A helix-borne tryptophan stands beside a patch of strands and loops on the target, a NUDIX hydrolase from an Acidimicrobiales bacterium, and a 93-residue minibinder lies across this site. All structures and binding outcomes here are computer predictions, not measurements.

Target sequence: MDRAAGGVVCHDGAVLVVHRPRYDDWSLPKGHLNRGESWEEAALREVREETGVRCAITSAPYPVSYLIASGVPKLVLFYAMAPTKVPKRLAGDPSEVDEVAWWDIADAVRALSYETEREACAALTISHLRRRSSAAS

Starting binder: MRRRRDDDDDEERRRRIRRKFRRASRRFRRMMEGGDEDAFDPDDFVVLIEYLYLIKEEERRGDADAAEELQKWKRAFKLAKLLMRRKWRRRQQ

Here is the predicted structure of the unmutated complex.
Amino acid sequence: MDRAAGGVVCHDGAVLVVHRPRYDDWSLPKGHLNRGESWEEAALREVREETGVRCAITSAPYPVSYLIASGVPKLVLFYAMAPTKVPKRLAGDPSEVDEVAWWDIADAVRALSYETEREACAALTISHLRRRSSAAS
Amino acid sequence: MRRRRDDDDDEERRRRIRRKFRRASRRFRRMMEGGDEDAFDPDDFVVLIEYLYLIKEEERRGDADAAEELQKWKRAFKLAKLLMRRKWRRRQQ
Repeated sequence: MDRAAGGVVCHDGAVLVVHRPRYDDWSLPKGHLNRGESWEEAALREVREETGVRCAITSAPYPVSYLIASGVPKLVLFYAMAPTKVPKRLAGDPSEVDEVAWWDIADAVRALSYETEREACAALTISHLRRRSSAAS
Repeated sequence: MRRRRDDDDDEERRRRIRRKFRRASRRFRRMMEGGDEDAFDPDDFVVLIEYLYLIKEEERRGDADAAEELQKWKRAFKLAKLLMRRKWRRRQQ
């Protein structure tokens, strides 16, 4: 089983997305777990590494899965996240990511390259918004 | 003969995946009934995903039971998501 974790980082009605030049795709920030690392630790680390944004987790995870080329199943756990501080300039690890951007939630749900990530984005932005609405009362 | 070592290994893999799924499914039901959702671990999703892809393999082979097993999987997956949400909510209190 291949394991990865990532984030749906929401700020002001937008979601943080990355462009990967190797695949020429737009995706959510995510990556594999390191030895001894929890799913949440990996998610926060990968978002920081790929986007430069430090975050707090705001939801239970949303699981997505698919087969990699070798036929091995892969599980990705996505967490809703809020930035703890929004940097003036977004900068990721240039070896993997060449652009980091904020897309409106509707644009991300429509235009992210992978259906599983569009689903995760839709599911986690609804939960994030509902949780914040409850707190406002 | 050594024959189909890969086939025997694959059948042992399939049996192991089924056992893990049955055990996890029973655990999820007990956690829901007993309120012990803190015992739920995101690694439990690994067990569920392995079984999902086993079901897909068996469906491709024409296994008549694949549809019934998918329904069992959907129920277990729904429970796992509920347990994880309950665990998250308790951590926020």

The binder's second helix spans target Trp39, Met1, Arg3 and the strands around Ser65, while its third follows target residues 57 to 63. Below, mutated positions belong to the binder and their contact partners to the target. Each mutant is built on and compared with the current lead, initially the starting binder.

Glu50Arg + Phe77Tyr + Arg91Met replaces residues that touch Met1, touch Pro63 and form a salt bridge with Glu40, respectively. The change seems to hurt predicted binding badly. Arg50 brings positive charge near target Arg3, Tyr77 only grazes Pro63, and Met91 loses the bridge. Repulsion and lost charge pairing may both contribute.

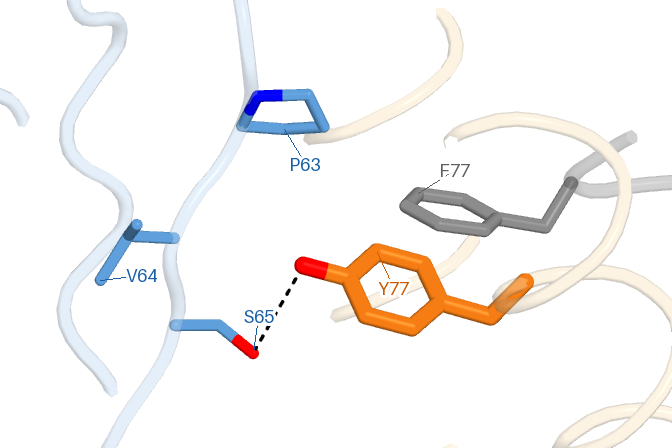
Phe77Tyr near target Pro63, Val64 and Ser65, with the old side chain gray, the new one orange and target residues blue. Only one of the repeated predictions is pictured each time, with dashes for its possible hydrogen bonds; a bond that most other predictions lack is treated as absent in the text.

Pro42Gln + Phe77Met alters contacts with Trp39 and Pro63. With these mutations, predicted binding appears greatly diminished. The binder cannot be placed reliably, so no contacts are available to explain the loss.

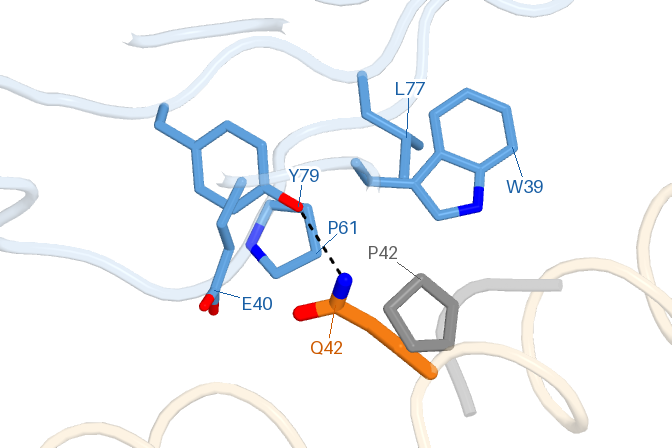
Pro42Gln near target Trp39, Glu40 and Pro61.

Phe77Met + Lys81Met + Trp88Phe changes the Pro63 contact, a lysine without a stable partner, and a ring lying along Ile57 to Ala60. In a word, the prediction is better, and this becomes the current lead. Met77 keeps Pro63, Met81 reaches Tyr62 and Pro63, and Phe88 covers Thr58 to Ala60. Added nonpolar contact may help, though no mutation is isolated. Met77 is tolerated here, casting suspicion on Gln42 in the preceding mutant.

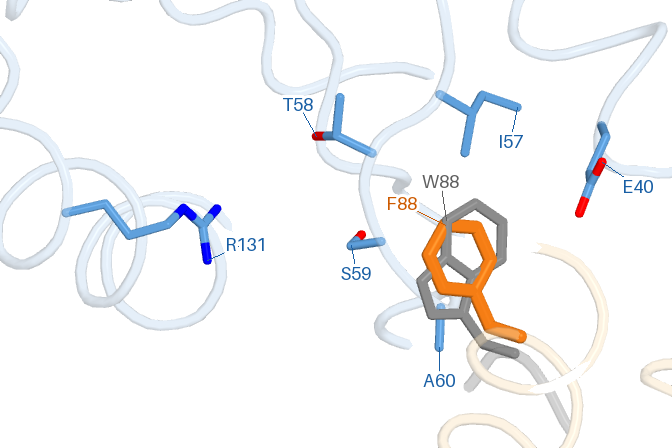
Trp88Phe beside target Ile57 to Ala60.

In Asp43Trp + Phe45Trp + Met77Phe, the outgoing aspartate pairs with Arg3 and hydrogen-bonds to Trp39, the phenylalanine meets Pro63 and Leu77, and the methionine meets Pro63. The modeled complex suggests much looser binding. Trp43 retains its neighbors without the polar bonds, Trp45 keeps its partners, and Phe77 disengages. Several third-helix contacts vanish, perhaps because the bulkier rings shift the binder.

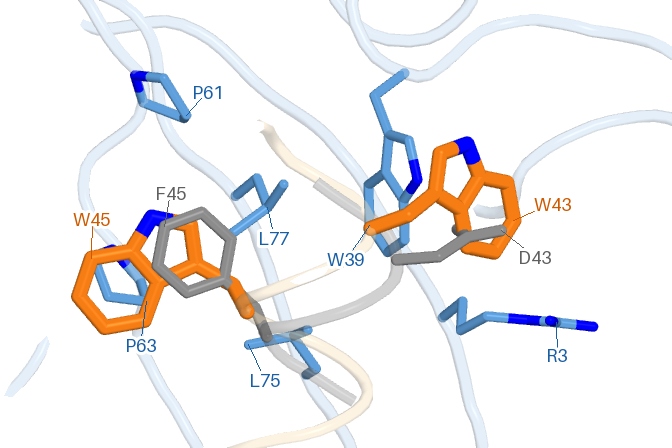
Phe45Trp and Asp43Trp near target Arg3, Trp39, Pro63 and Leu77.

Leu52Lys + Met84Ser replaces a leucine grazing Ser65 and a methionine resting on Ala60 and Pro61. The expected effect on affinity is beneficial, and the mutant becomes the current lead. Lys52 hydrogen-bonds to Ser65, plausibly a better match for a hydroxyl, while Ser84 makes only slight contact. Binder Val46 regains an earlier contact with Trp39, and binder Asp43 loses its bridge to Arg3. The two mutations' contributions cannot be separated.

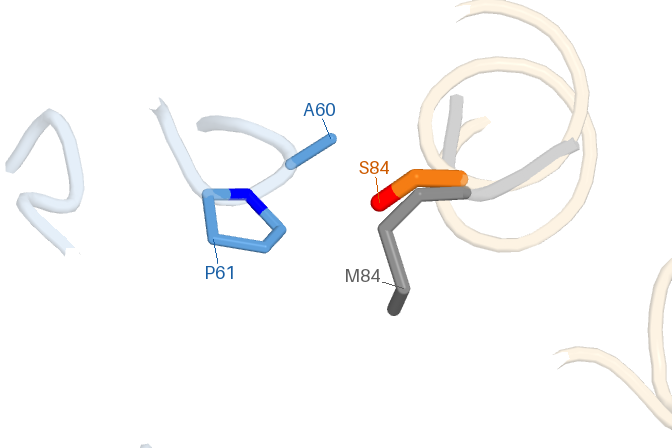
Met84Ser beside target Ala60 and Pro61.

Val46Phe + Ile49His + Met77Tyr changes a valine against Met1, Arg3 and Trp39, an isoleucine against Met1, Ser65 and Leu75, and a methionine now just brushing Pro63. The combination seems to hurt predicted binding severely. Tyr77 contacts Pro63, but Phe46 loses Trp39, His49 loses Met1, and binder Lys52 releases Ser65. Rings may fit poorly at this close helix face.

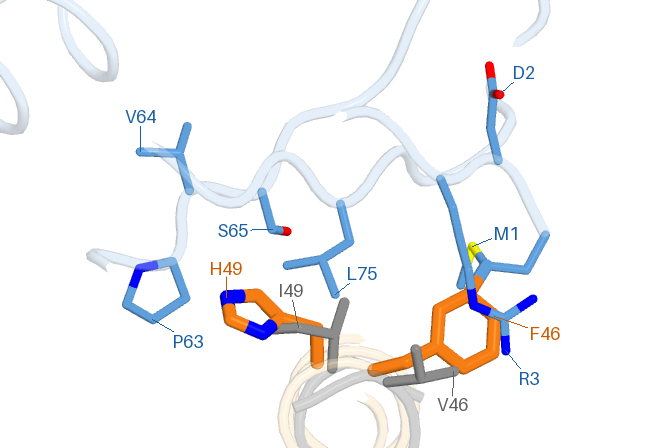
Val46Phe and Ile49His near target Met1, Arg3, Ser65 and Leu75.

Phe45Val + Val46Glu replaces the ring against Pro63 and Leu77 and the valine against Met1, Arg3 and Trp39. Modeled binding appears diminished. Val45 reaches only Leu75, and Glu46 forms a salt bridge with Arg3 but leaves Trp39. The charge pair apparently cannot offset the lost nonpolar packing.

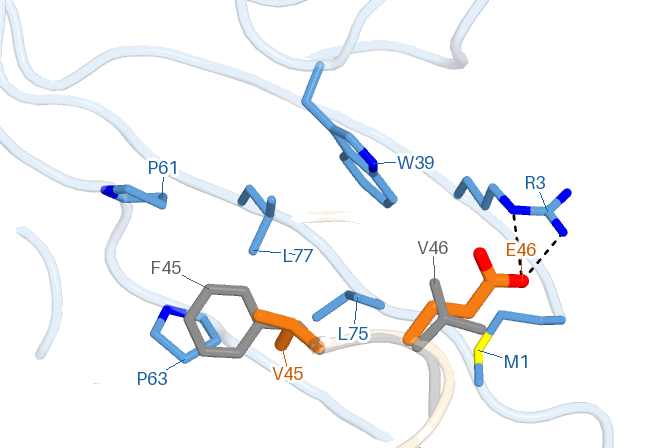
Val46Glu and Phe45Val near target Arg3, Trp39, Pro63 and Leu77.

Pro42Met + Asp43Glu + Phe88Gln alters two partners of Trp39 and the ring that spans Ile57 to Ala60 in the current lead. Put briefly, the prediction is worse. Met42 adds Pro61 and Leu77, and Glu43 bridges to Arg3, but Gln88 keeps only Ser59 and Ala60. Reduced loop coverage or the loss of proline's rigidity could outweigh these gains.

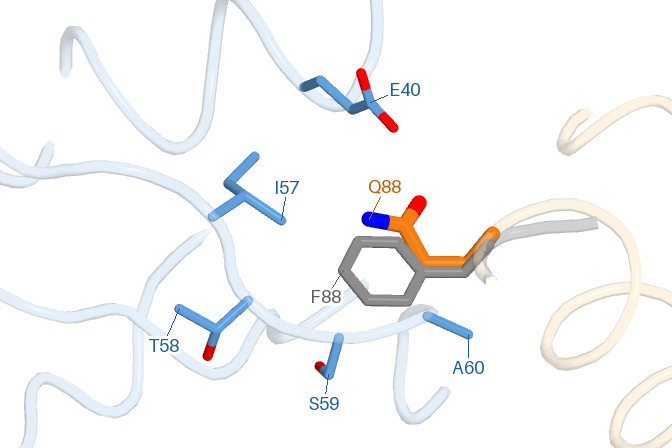
Phe88Gln near target Ile57 to Ala60.

Val46Ile + Phe88Met changes the residues facing Met1, Arg3 and Trp39 and facing Ile57 to Ala60. The modeled complex suggests essentially unchanged binding, so the current lead stays. Both replacements keep every partner, and binder Gln92 hydrogen-bonds to the Thr58 backbone. Flexible methionine can apparently substitute for the ring.

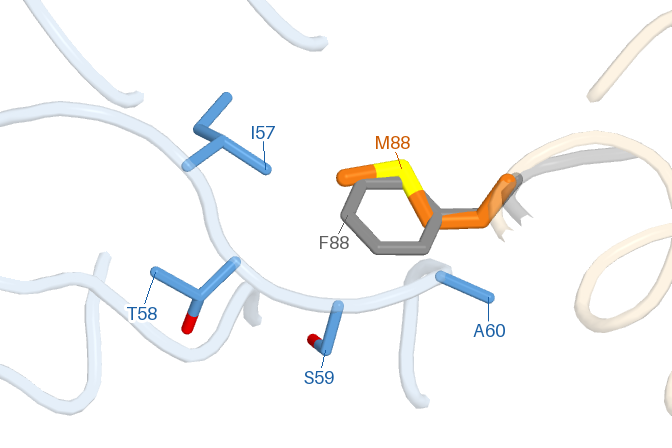
Phe88Met along target Ile57 to Ala60.

Pro42Lys + Lys52Arg + Phe88Leu replaces a Trp39 contact, the hydrogen-bond donor to Ser65 and the ring along Ile57 to Ala60. The expected effect on affinity is strongly detrimental. Lys42 gains a salt bridge with Glu40, but Arg52 finds no lasting partner and Leu88 loses Ile57 and Thr58. Keeping a positive charge at binder position 52 evidently does not guarantee the hydrogen bond.

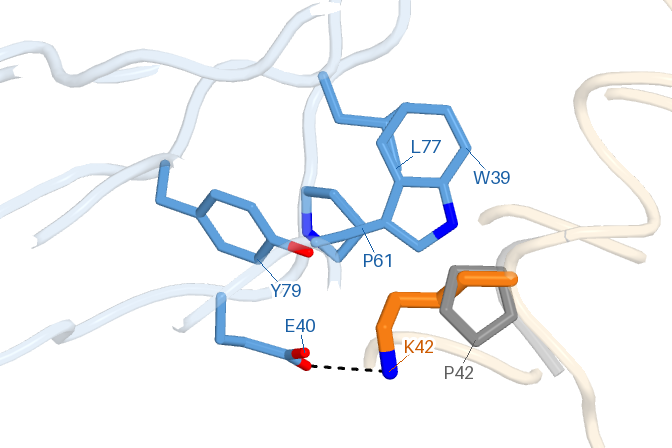
Pro42Lys near target Trp39, Glu40, Pro61 and Leu77.

Arg85Phe + Phe88Tyr changes an arginine against Ala60 and the neighboring ring on Ile57 to Ala60. This seems to do little to predicted binding, and neither mutation is kept. Phe85 merely brushes Ala60, while Tyr88 covers Thr58 to Ala60 and hydrogen-bonds to the Thr58 backbone. Small gains and losses may cancel.

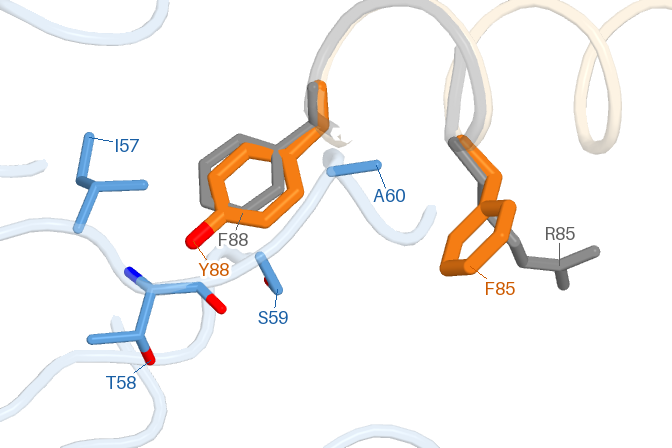
Phe88Tyr and Arg85Phe beside target Ile57 to Ala60.

Ile49Thr + Met81Val + Phe88Met alters contacts with Met1, Ser65 and Leu75, with Tyr62 and Pro63, and with Ile57 to Ala60, respectively. Predicted binding appears unaffected, leaving the current lead in place. Thr49 keeps only Met1, Val81 disengages, and Met88 preserves its coverage. The lost contacts may be dispensable, or offset as binder Ser84 meets Pro61 and binder Gln92 bonds to the Thr58 backbone.

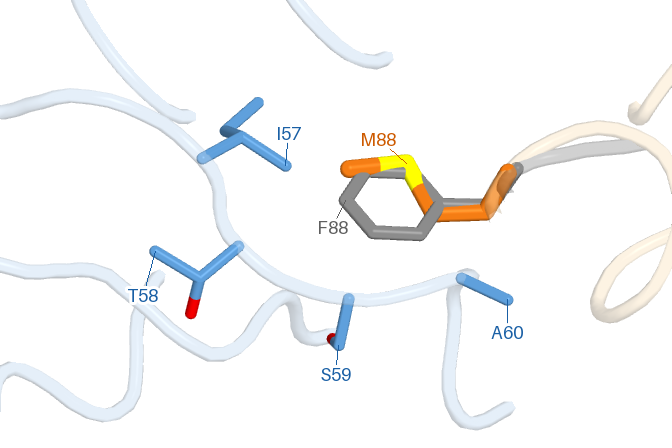
Phe88Met against target Ile57 to Ala60.

Gly35Asp + Tyr51Ala changes a loop residue and a second-helix residue, neither in sustained contact with the target. In a word, the prediction is neutral, and the pair is not retained. Both replacements remain off the interface, which probably explains the result, although binder Tyr53 gains hydrogen bonds to Ser65.

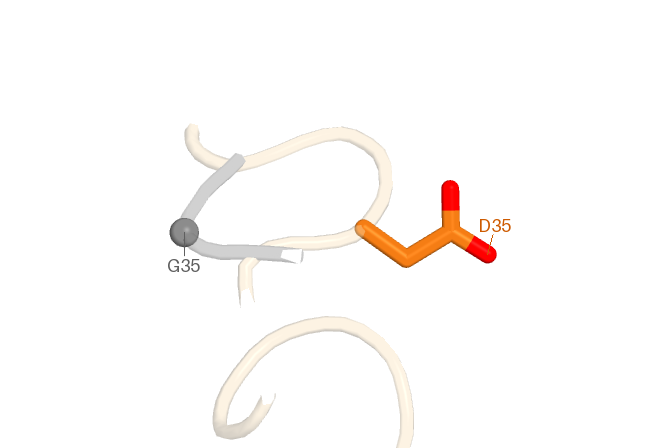
Gly35Asp, with the old binder overlaid on the new pose and no target residue near enough to draw.

Val46Ile + Glu50Trp + Phe88Ile replaces the valine against Met1, Arg3 and Trp39, the glutamate against Met1, and the ring along Ile57 to Ala60. The modeled complex suggests looser binding. Ile46 keeps its partners and Trp50 adds Pro73, but Ile88 reaches only Ser59 and Ala60. Since Ile46 was tolerated earlier, the shorter reach or the loss of an acid near target Arg3 is the likelier cause.

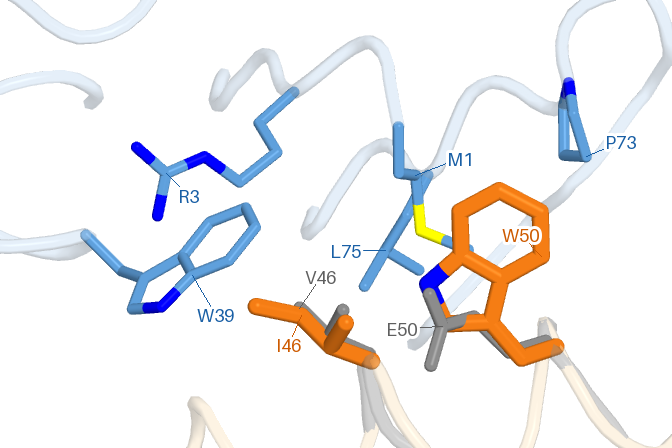
Val46Ile and Glu50Trp near target Met1, Arg3, Trp39 and Pro73.

Arg85Pro + Phe88Trp changes residues touching Ala60 and Ile57 to Ala60, respectively. The expected effect on affinity is detrimental. Pro85 still meets Ala60, and Trp88 covers Thr58 to Ala60 and hydrogen-bonds to the Ser59 backbone. The contacts explain little, but proline lacks an amide hydrogen and may disrupt the third helix.

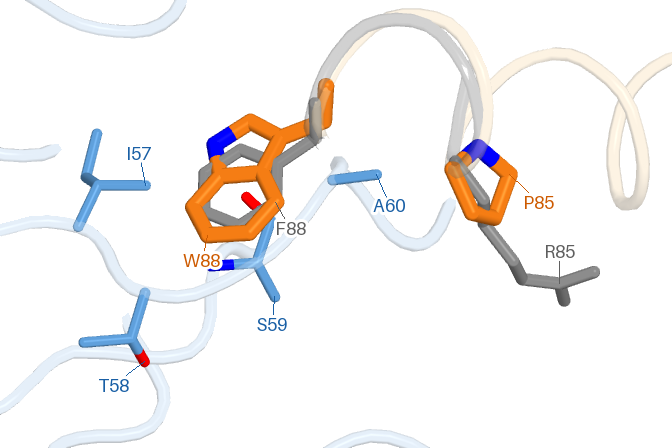
Phe88Trp and Arg85Pro beside target Ile57 to Ala60.

Val46Ala + Lys52Glu + Tyr53Met alters the valine against Met1, Arg3 and Trp39, the lysine bonded to Ser65, and a tyrosine that hydrogen-bonds to the Tyr66 backbone and lies against Tyr66, Leu67 and Pro73. The change seems to hurt predicted binding greatly. No dependable binding arrangement emerges, possibly because several anchors are removed together.

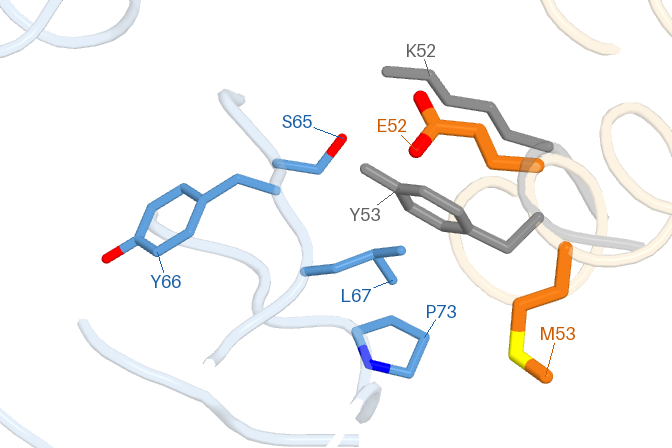
Tyr53Met and Lys52Glu, overlaid on the earlier design's pose, near target Ser65, Tyr66, Leu67 and Pro73.

Phe45Val + Lys52Gln replaces the ring against Pro63 and Leu77 and the donor to Ser65. With this pair, modeled binding appears diminished. Val45 again reaches only Leu75, and Gln52 only skims Ser65. Both Val45 mutants also separate binder Met81 from Tyr62, suggesting that the ring helps seat the third helix.

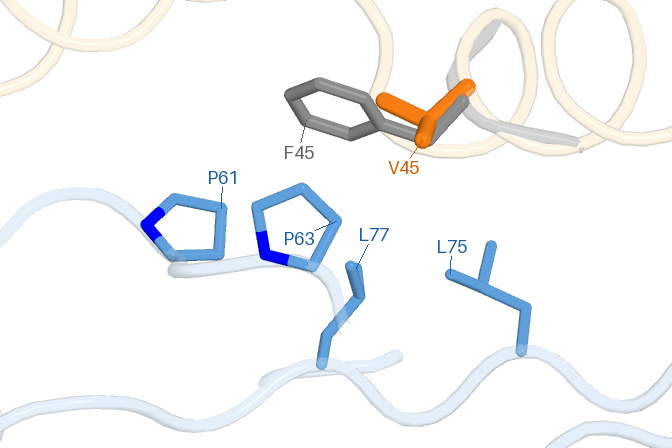
Phe45Val near target Pro63, Leu75 and Leu77.

Phe45Trp + Tyr53Leu + Met81Val changes contacts with Pro63 and Leu77, with Tyr66, Leu67 and Pro73, and with Tyr62 and Pro63, respectively. In short, the prediction is far worse. Trp45 keeps its partners, but Leu53 retains only Pro73, Val81 disengages, and binder Lys52 loses Ser65. Val81 was tolerated earlier, so the missing tyrosine or oversized Trp45 is more probably responsible.

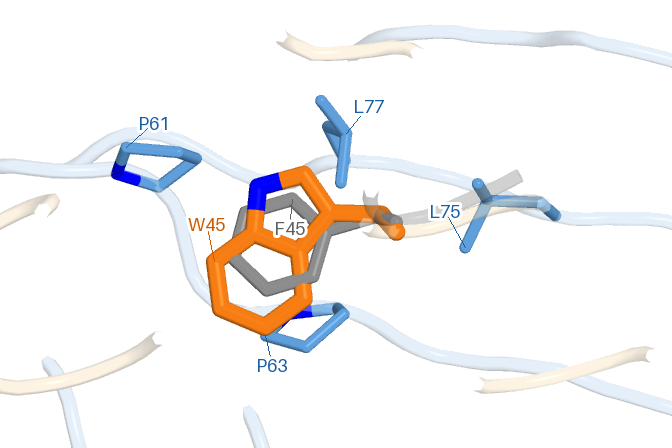
Phe45Trp near target Pro61, Pro63 and Leu77.

The best design overall carries Leu52Lys + Phe77Met + Lys81Met + Met84Ser + Trp88Phe. Its interface is modeled with confidence, and its predicted binding is far better than the starting binder's.

Final binder: MRRRRDDDDDEERRRRIRRKFRRASRRFRRMMEGGDEDAFDPDDFVVLIEYKYLIKEEERRGDADAAEELQKWKRAMKLAMLLSRRKFRRRQQ

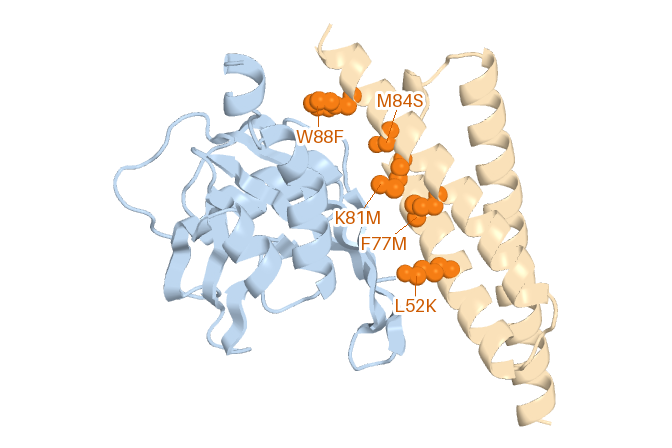
The final complex, with the target pale blue, the binder pale orange and side chains differing from the start as orange spheres.

Although mutations were only tested in combination, the predictions favor a second helix with Pro42 and Asp43 at target Trp39, Phe45 on target Pro63 and Leu77, and valine or isoleucine at position 46. They also favor binder Glu50 beside target Met1, Lys52 bonded to target Ser65, and Tyr53, whose ring and hydroxyl suit the exposed strand at target Tyr66. On the third helix, position 88 accepts phenylalanine, methionine or tyrosine, each reaching target Thr58 to Ala60. Binder Ile49 and Met81 supply nonpolar contact but appear more negotiable.

The predictions discourage shrinking or enlarging binder Phe45, removing Tyr53, placing positive charge near target Arg3, introducing proline within the third helix, or using glutamine, leucine or isoleucine at position 88. New salt bridges never rescue predicted binding in mutants that give up nonpolar packing.